# Reading a nanobody interface, side chain by side chain

The target is a DUF3509 domain-containing protein, possibly just one domain of it: MQHIIQVDNTLWALISRLQGKELQTPSRSARFRITTVDANRVVIETGSEDSQLALTRAAFQQTLDYLAGNNHFGQAQAVEISSNHTYEKAGPLCQAARYRAEGKPGRTNITYILPILEQCQAVGIRSTTPNSTWLLP

The starting binder is a 119-residue nanobody: QVQLVESGGGLVQAGGSLRLSCAASGSIFTLLFAGWYRQAPGKQRELVATIQSSGGIHYADSVKGRFTISRDNAKNTVYLQMNSLKPEDTAVYYCRHAYFTPKGLQDYWGQGTQVTVSS

A model of the two together, with the target as the first chain:
């Protein structure tokens, strides 16, 4: 079995094929649309007035690094997503995905990164409470 | 129980080169990122360069084109190649390793290595 744990050009090509598609957040309670994918980022639109968010290639890798580095392989080793707009209240997966060494943390991004990775067969998502995720085999 | 040991500092004339090394011991972790920071007397510590586990690299504007960060995962060692050194590069250089656990961000810092660039 091979886990997808690297945001290489193969995975990024799969992500790029999602341009124009609409996906659901992990709870399935909201939708977002992938508007633009370039070499370095995915731009999405959400349903709010502050509707655009860039998801960097680094944020995707930081998500996979957290999952692999903390042994979240398979559903039995799922981790709660525990997203929160307030950085200090967020779970460590959410914190890792938006961490920036050179500045302030980014906006909450994990709720959009995970559905994209799910479409690429990298992660599983439990959509019932508590929303959780794991690396696929 | 992670220990970081910097080496490679010293005195060099302007225009010269140095290579800093930061070896981690007692650690088998997958790093989120590693980095080099520097602090001159009377100034705040500033970021010089970072490298993520993914290979993503960031440099401070003042060192772009002159410094190169790299890593050797087999040796748990991070390097900073410093070329075309200037007197304003004089500082204590600190190595940082960081990763996220269920307890949050875990930081390790080296004790620092002095770099002195004479005119």
């Amino acid at each position: 079995m091979q886990h997808i744990i690297q945001v290489d050009n193969t995975l990024w090509a799969l992500i790029s094929r999602l341009q124009g598609k609409e996906l659901q957040t992990p709870s399935r309670s909201a939708r977002f649309r992938i508007t633009t994918v370039d070499a370095n980022r995915v731009v999405i639109e959400t349903g709010s007035e502050d509707s655009q968010l860039a998801l960097t290639r680094a944020a995707f890798q930081q998500t996979l690094d957290y999952l692999a580095g903390n042994n979240h392989f398979g559903q039995a080793q799922a981790v709660e997503i525990s997203s929160n707009h307030t950085y200090e209240k967020a779970g460590p997966l959410c914190q890792a995905a938006r961490y920036r060494a050179e500045g302030k943390p980014g906006r909450t991004n994990i709720t959009y990164i995970l559905p994209i990775l799910e479409q690429c067969q990298a992660v599983g998502i439990r959509s019932t409470t508590p929303n959780s995720t794991w690396l696929l085999p | 129980q992670v220990q970081l040991v910097e080496s490679g500092g010293g005195l060099v004339q302007a225009g010269g080169s140095l290579r800093l090394s930061c070896a981690a011991s007692g650690s088998i972790f997958t790093l989120l990122f590693a980095g080099w920071y520097r602090q001159a007397p009377g100034k705040q510590r500033e970021l010089v360069a970072t490298i993520q586990s993914s290979g993503g690299i960031h440099y401070a504007d003042s060192v772009k084109g002159r410094f190169t960060i790299s890593r050797d995962n087999a040796k748990n060692t991070v390097y900073l190649q410093m070329n075309s050194l200037k007197p304003e590069d004089t500082a204590v250089y600190y190595c940082r390793h960081a990763y996220f656990t269920p307890k949050g961000l875990q930081d390790y810092w080296g004790q620092g290595t002095q770099v002195t660039v004479s005119s």

The site combines helical target residues, including Q62, D65, Y66, N70 and A96, with loop residues such as Y99, A101 and E102. Initially, the binder's CDR2 loop meets target Q62 and D65, CDR3 meets Y66 and N70, and both CDR1 and CDR3 touch Y99. Numbering is sequential along each chain, without an antibody scheme.

Every structure and binding outcome here is computed, not measured. Each trial modifies the best design so far and is compared with it.

## Trial 1: Q52→M and P102→R

Would swapping in Q52→M in CDR2 and P102→R in CDR3 be an upgrade for binding?

Prediction: Yes, an upgrade, and both carry forward.

Methionine trades a hydrogen bond to target Q62 for packing against Q62, Y99 and A101. Where proline only rested on target N70, arginine adds hydrogen bonds involving both backbones and reaches H72. Elsewhere, binder S54 bonds to target Q62, while binder R96 and L105 lose contact with target Y99. Either replacement could drive the gain.

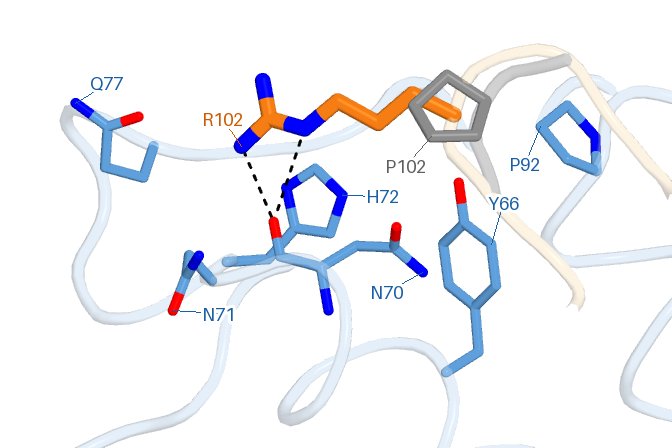
P102→R near target N70 and H72, with the old side chain gray, the new one orange and target residues blue. Only one of the repeated predictions is pictured each time, with dashes for its possible hydrogen bonds; the text counts only contacts that most of the models share.

## Trial 2: F100→L and T101→Y

Does the CDR3 variant with F100→L and T101→Y gain or lose affinity?

Prediction: It loses a great deal, so neither is kept.

Phenylalanine lies against target Y66, Q95, A96 and Y99, with a backbone hydrogen bond to N70. Leucine keeps Y66 and A96 and adds P92, but loses the rest. Tyrosine, like threonine, only grazes the target, and binder R102 leaves target H72. The loop may sit differently, through either change.

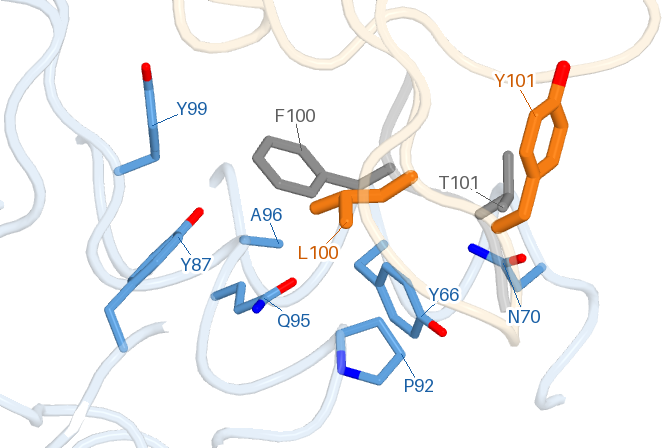
F100→L and T101→Y beside target Y66, N70, A96 and Y99.

## Trial 3: H58→Y and T101→S

True or false: H58→Y in CDR2 with T101→S in CDR3 makes a weaker binder?

Prediction: False; binding barely shifts, and the pair is left behind.

Tyrosine covers target A101 and E102 as histidine does, suggesting that either flat ring suits this loop. Serine remains as peripheral as threonine.

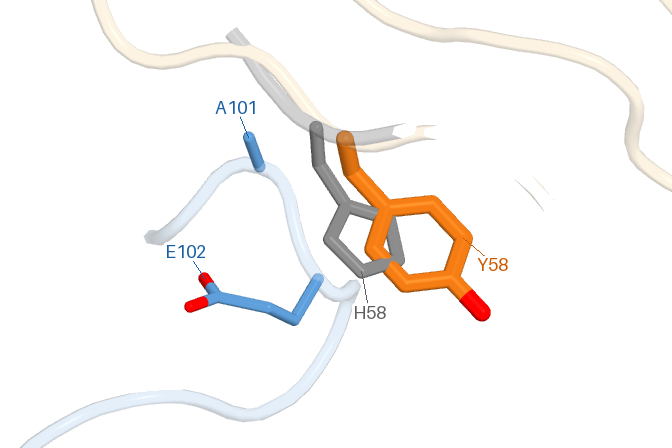
H58→Y beside target A101 and E102.

## Trial 4: R96→N and F100→M

Suppose CDR3 receives R96→N and F100→M. Is that an upgrade?

Prediction: No, a severe downgrade, and both are dropped.

Beforehand, binder R96 just brushes target Y99, while binder F100 sits among target Y66, Q95, A96 and Y99. The variant has no reliably modelled position on the target, so there are no new contacts to explain the loss or separate the replacements.

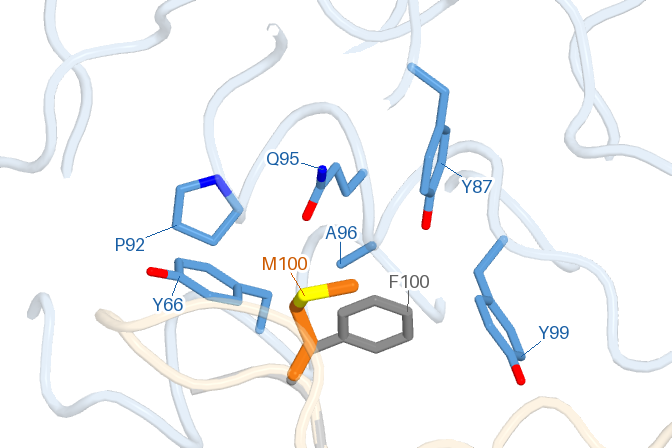
F100→M with target Y66, Q95, A96 and Y99.

## Trial 5: T101→R

Does T101→R in CDR3 gain or lose affinity for the target?

Prediction: Neither; affinity is about the same, and threonine stays.

Arginine forms a hydrogen bond to target N70, which threonine scarcely touches. That bond may do little more than repay the cost of displacing water and immobilizing a flexible side chain.

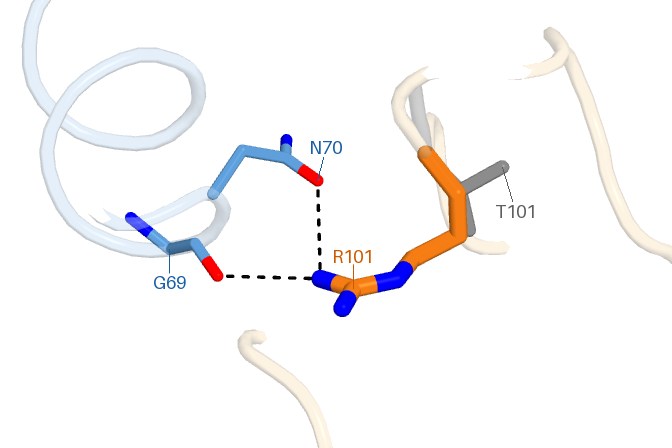
T101→R near target G69 and N70.

## Trial 6: H58→G and R102→F

True or false: H58→G in CDR2 with R102→F in CDR3 weakens binding?

Prediction: True, it becomes much weaker, and both are discarded.

Glycine has no side chain to lay against target A101 and E102. Phenylalanine loses arginine's hydrogen bonds to target N70 and its packing on H72. Binder T50 and S54 also lose their bonds to target A101 and Q62, respectively. With several patches disturbed, the blame cannot be divided.

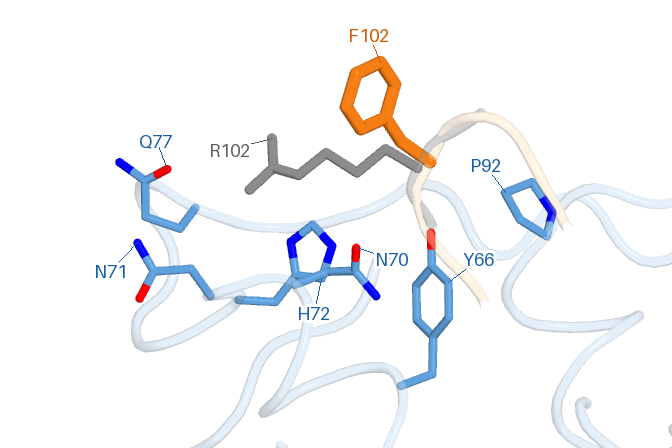
R102→F near target N70, N71, H72 and Q77.

## Trial 7: F100→G

Would F100→G, in CDR3, be an upgrade?

Prediction: No, more of a wash, so it is not adopted.

The ring's packing on target Y66, Q95, A96 and Y99 disappears, but the backbone bond to N70 survives. Meanwhile, binder L32 meets target Q62, binder M52 meets target R100, and binder R96 bonds to target Y99. These gains plausibly offset the missing ring.

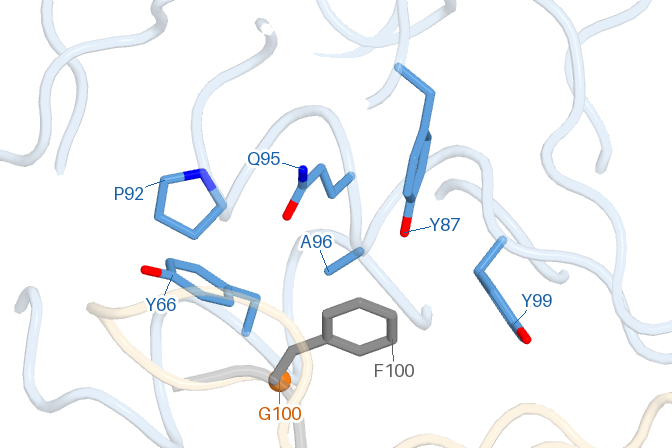
F100→G with target Y66, Q95, A96 and Y99.

## Trial 8: F100→P

Does F100→P, at the same position, gain or lose affinity?

Prediction: It gains affinity and becomes the best design so far.

Proline also gives up the aromatic packing, retains the backbone bond to target N70, and brings the same gains at binder L32, M52 and R96. Its advantage over glycine may come from restricting the backbone, leaving CDR3 less freedom to lose on binding.

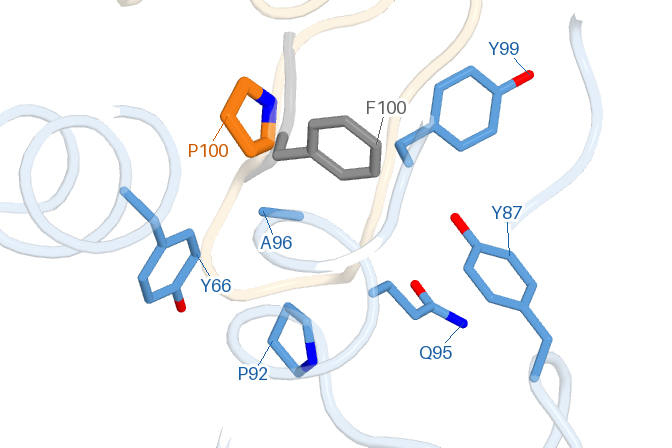
F100→P with target Y66, Q95, A96 and Y99.

## Trial 9: L105→R

True or false: L105→R in CDR3 makes a weaker binder?

Prediction: True, far weaker, so leucine stays.

Leucine rests against target Y99, a natural partner for a nonpolar side chain. With arginine, no dependable complex emerges. Its charge or length may be unwelcome here, though no new contacts are available to confirm that.

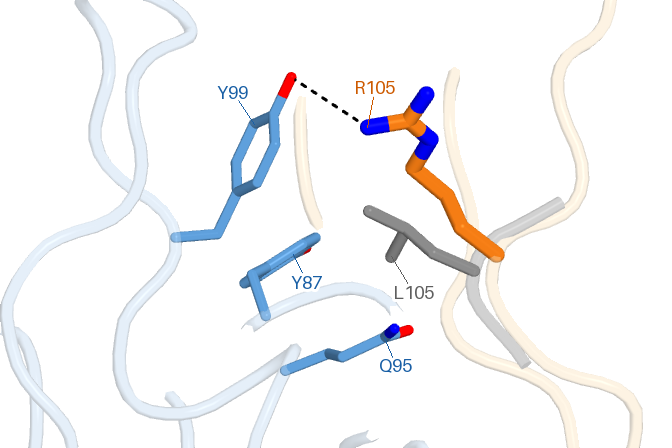
L105→R near target Y87, Q95 and Y99.

## Trial 10: S53→F

Suppose we put S53→F into CDR2. Is that an upgrade?

Prediction: No, a downgrade, and serine remains.

Both residues make only glancing contact with target D65, so the contacts do not explain the decline. An exposed hydrophobic ring beside an acidic residue may simply be a poor match.

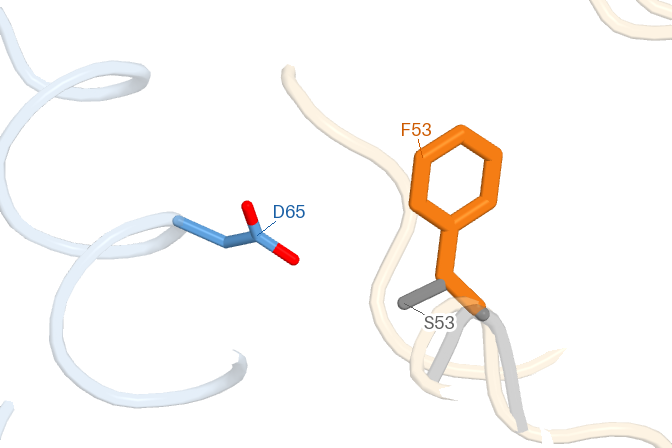
S53→F beside target D65.

## Trial 11: T50→N and H58→L

Does the CDR2 variant with T50→N and H58→L gain or lose affinity?

Prediction: It loses heavily, and neither carries forward.

Asparagine fails to reproduce threonine's hydrogen bond to the backbone of target A101. Leucine only skims target A101 and E102, where histidine packs. Both changes loosen contact with one loop, and either could be responsible.

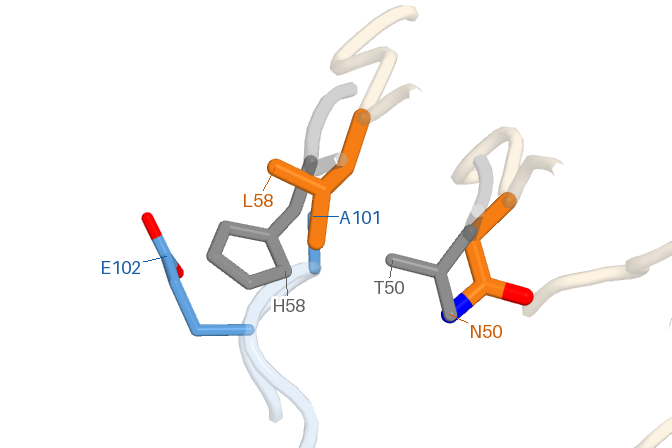
T50→N and H58→L beside target A101 and E102.

## Trial 12: A98→V

True or false: A98→V in CDR3 weakens binding?

Prediction: False, it strengthens binding, and valine joins the best design so far.

Alanine makes no lasting target contact, whereas valine lightly touches target Y99. Binder L32 also gains packing on target A96. With so little direct contact, valine may help by supporting the surrounding loops.

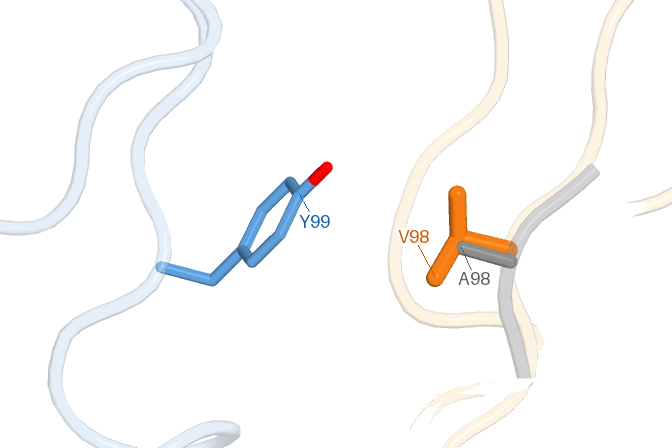
A98→V near target Y99.

## Trial 13: T50→I and G56→S

Would T50→I and G56→S, both in CDR2, be an upgrade?

Prediction: No, a downgrade, so both are set aside.

Isoleucine packs against target A101 but lacks the hydroxyl that bonds to its backbone. Serine, like glycine, stays marginal. Binder S53 and S54 gain contacts with target D65 and Q61, respectively, but binder F33 leaves target A101, and binder R96 and L105 leave target Y99. The losses apparently outweigh the gains, with neither replacement isolated.

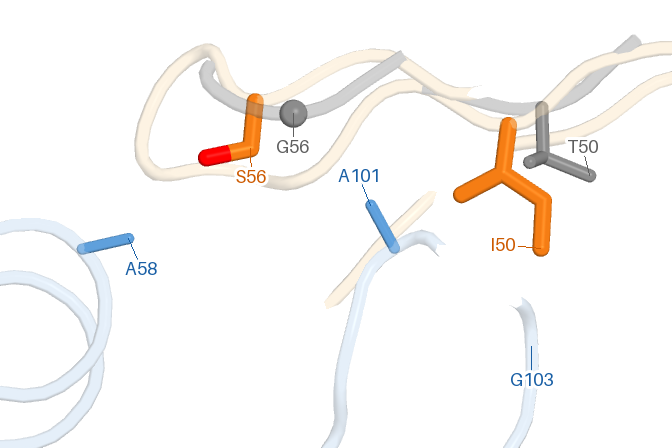
T50→I and G56→S near target A58, A101 and G103.

## Trial 14: M52→W and R96→Y

Does combining M52→W in CDR2 with R96→Y in CDR3 gain or lose affinity?

Prediction: It loses affinity sharply, and both are rejected.

Methionine fits against target Y99, R100 and A101, while binder R96 hydrogen-bonds to Y99. The variant yields no trustworthy bound arrangement. Tryptophan might crowd the target loop, or the arginine might be missed; this trial cannot tell.

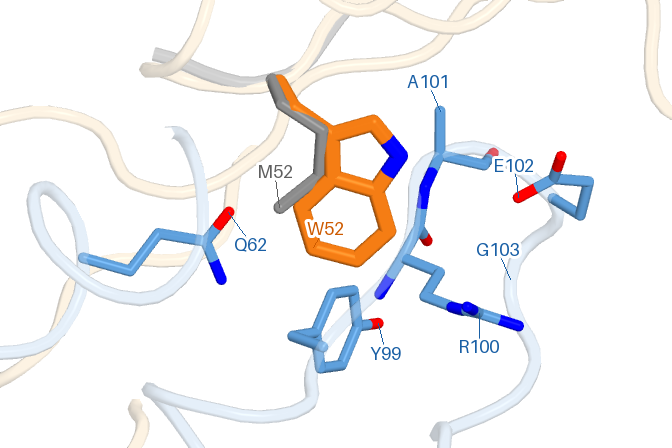
M52→W, with the variant laid onto the earlier design's pose, near target Y99, R100 and A101.

## Trial 15: F33→M

True or false: F33→M in CDR1 makes a weaker binder?

Prediction: False; binding hardly moves, and phenylalanine is retained.

Methionine keeps the contact with target Y99 but loses A101, while binder V98 settles more firmly against Y99. Nonpolar coverage seems sufficient here, even without a ring.

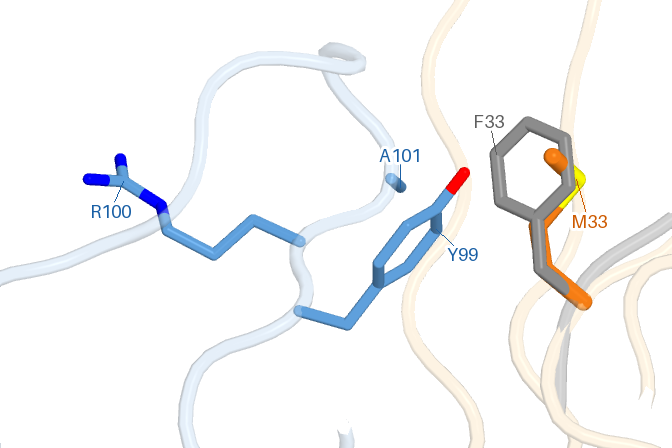
F33→M beside target Y99, R100 and A101.

## Trial 16: S54→T and P100→M

Suppose we combine S54→T in CDR2 with P100→M in CDR3. Is that an upgrade?

Prediction: Yes, an upgrade, and both are kept.

Threonine preserves serine's packing on target A58 and hydrogen bond to Q62, while shifting other packing from Q62 to Q61. Proline touches target Y66; methionine spans D65, Y66 and A96. Its backbone bond to N70 is lost, but binder T101's backbone now bonds to target Y66.

Neither replacement can claim the gain alone. Still, methionine is tolerated here, which casts suspicion on R96→N in trial 4, although the surrounding sequence differs.

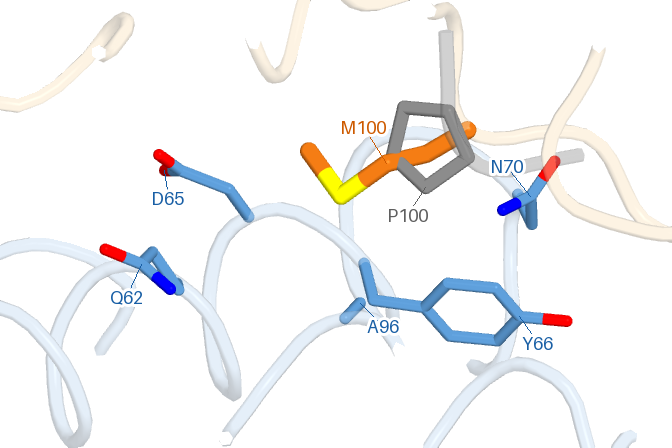
P100→M among target Q62, D65, Y66, N70 and A96.

## The resulting design

The best design overall carries Q52→M, S54→T, A98→V, F100→M and P102→R. It has a confidently modelled interface and is predicted to bind far better than the start.

Its sequence: QVQLVESGGGLVQAGGSLRLSCAASGSIFTLLFAGWYRQAPGKQRELVATIMSTGGIHYADSVKGRFTISRDNAKNTVYLQMNSLKPEDTAVYYCRHVYMTRKGLQDYWGQGTQVTVSS

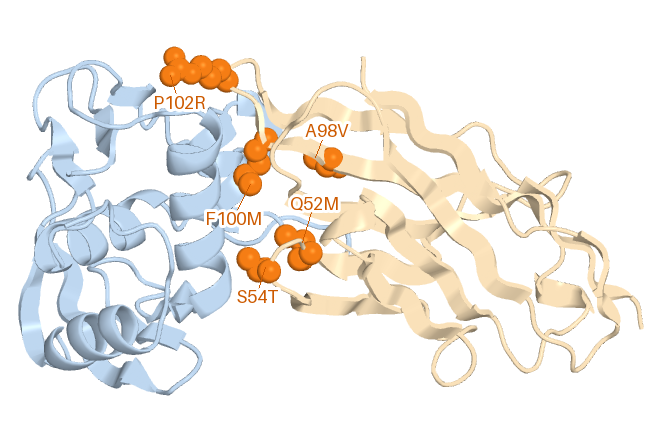
The final complex, with the target pale blue, the binder pale orange and side chains that differ from the start as orange spheres.

## What this target wants

The predictions favor nonpolar side chains around target Y99, supplied by binder L32, F33, M52 and L105, with V98 nearby and R96 providing a hydrogen bond. At target A101 and E102, they favor threonine at binder 50, bonding to the A101 backbone, and a flat ring at binder 58.

On the helix, a small hydroxyl-bearing residue at binder 54 suits target Q62. Binder 100 needs no aromatic ring: proline helps on its own, and methionine features in the best design. Arginine at binder 102 suits a polar patch, ultimately bonding to target N70, N71 and Q77 and packing against H72.

The clearest things to avoid are arginine at binder 105 and phenylalanine at 53, each predicted to hurt alone. Variants that replace binder T50, R96 or R102, remove the ring at 58, put tryptophan at 52, or combine L100 with Y101 also fare poorly, but those warnings all come from paired replacements.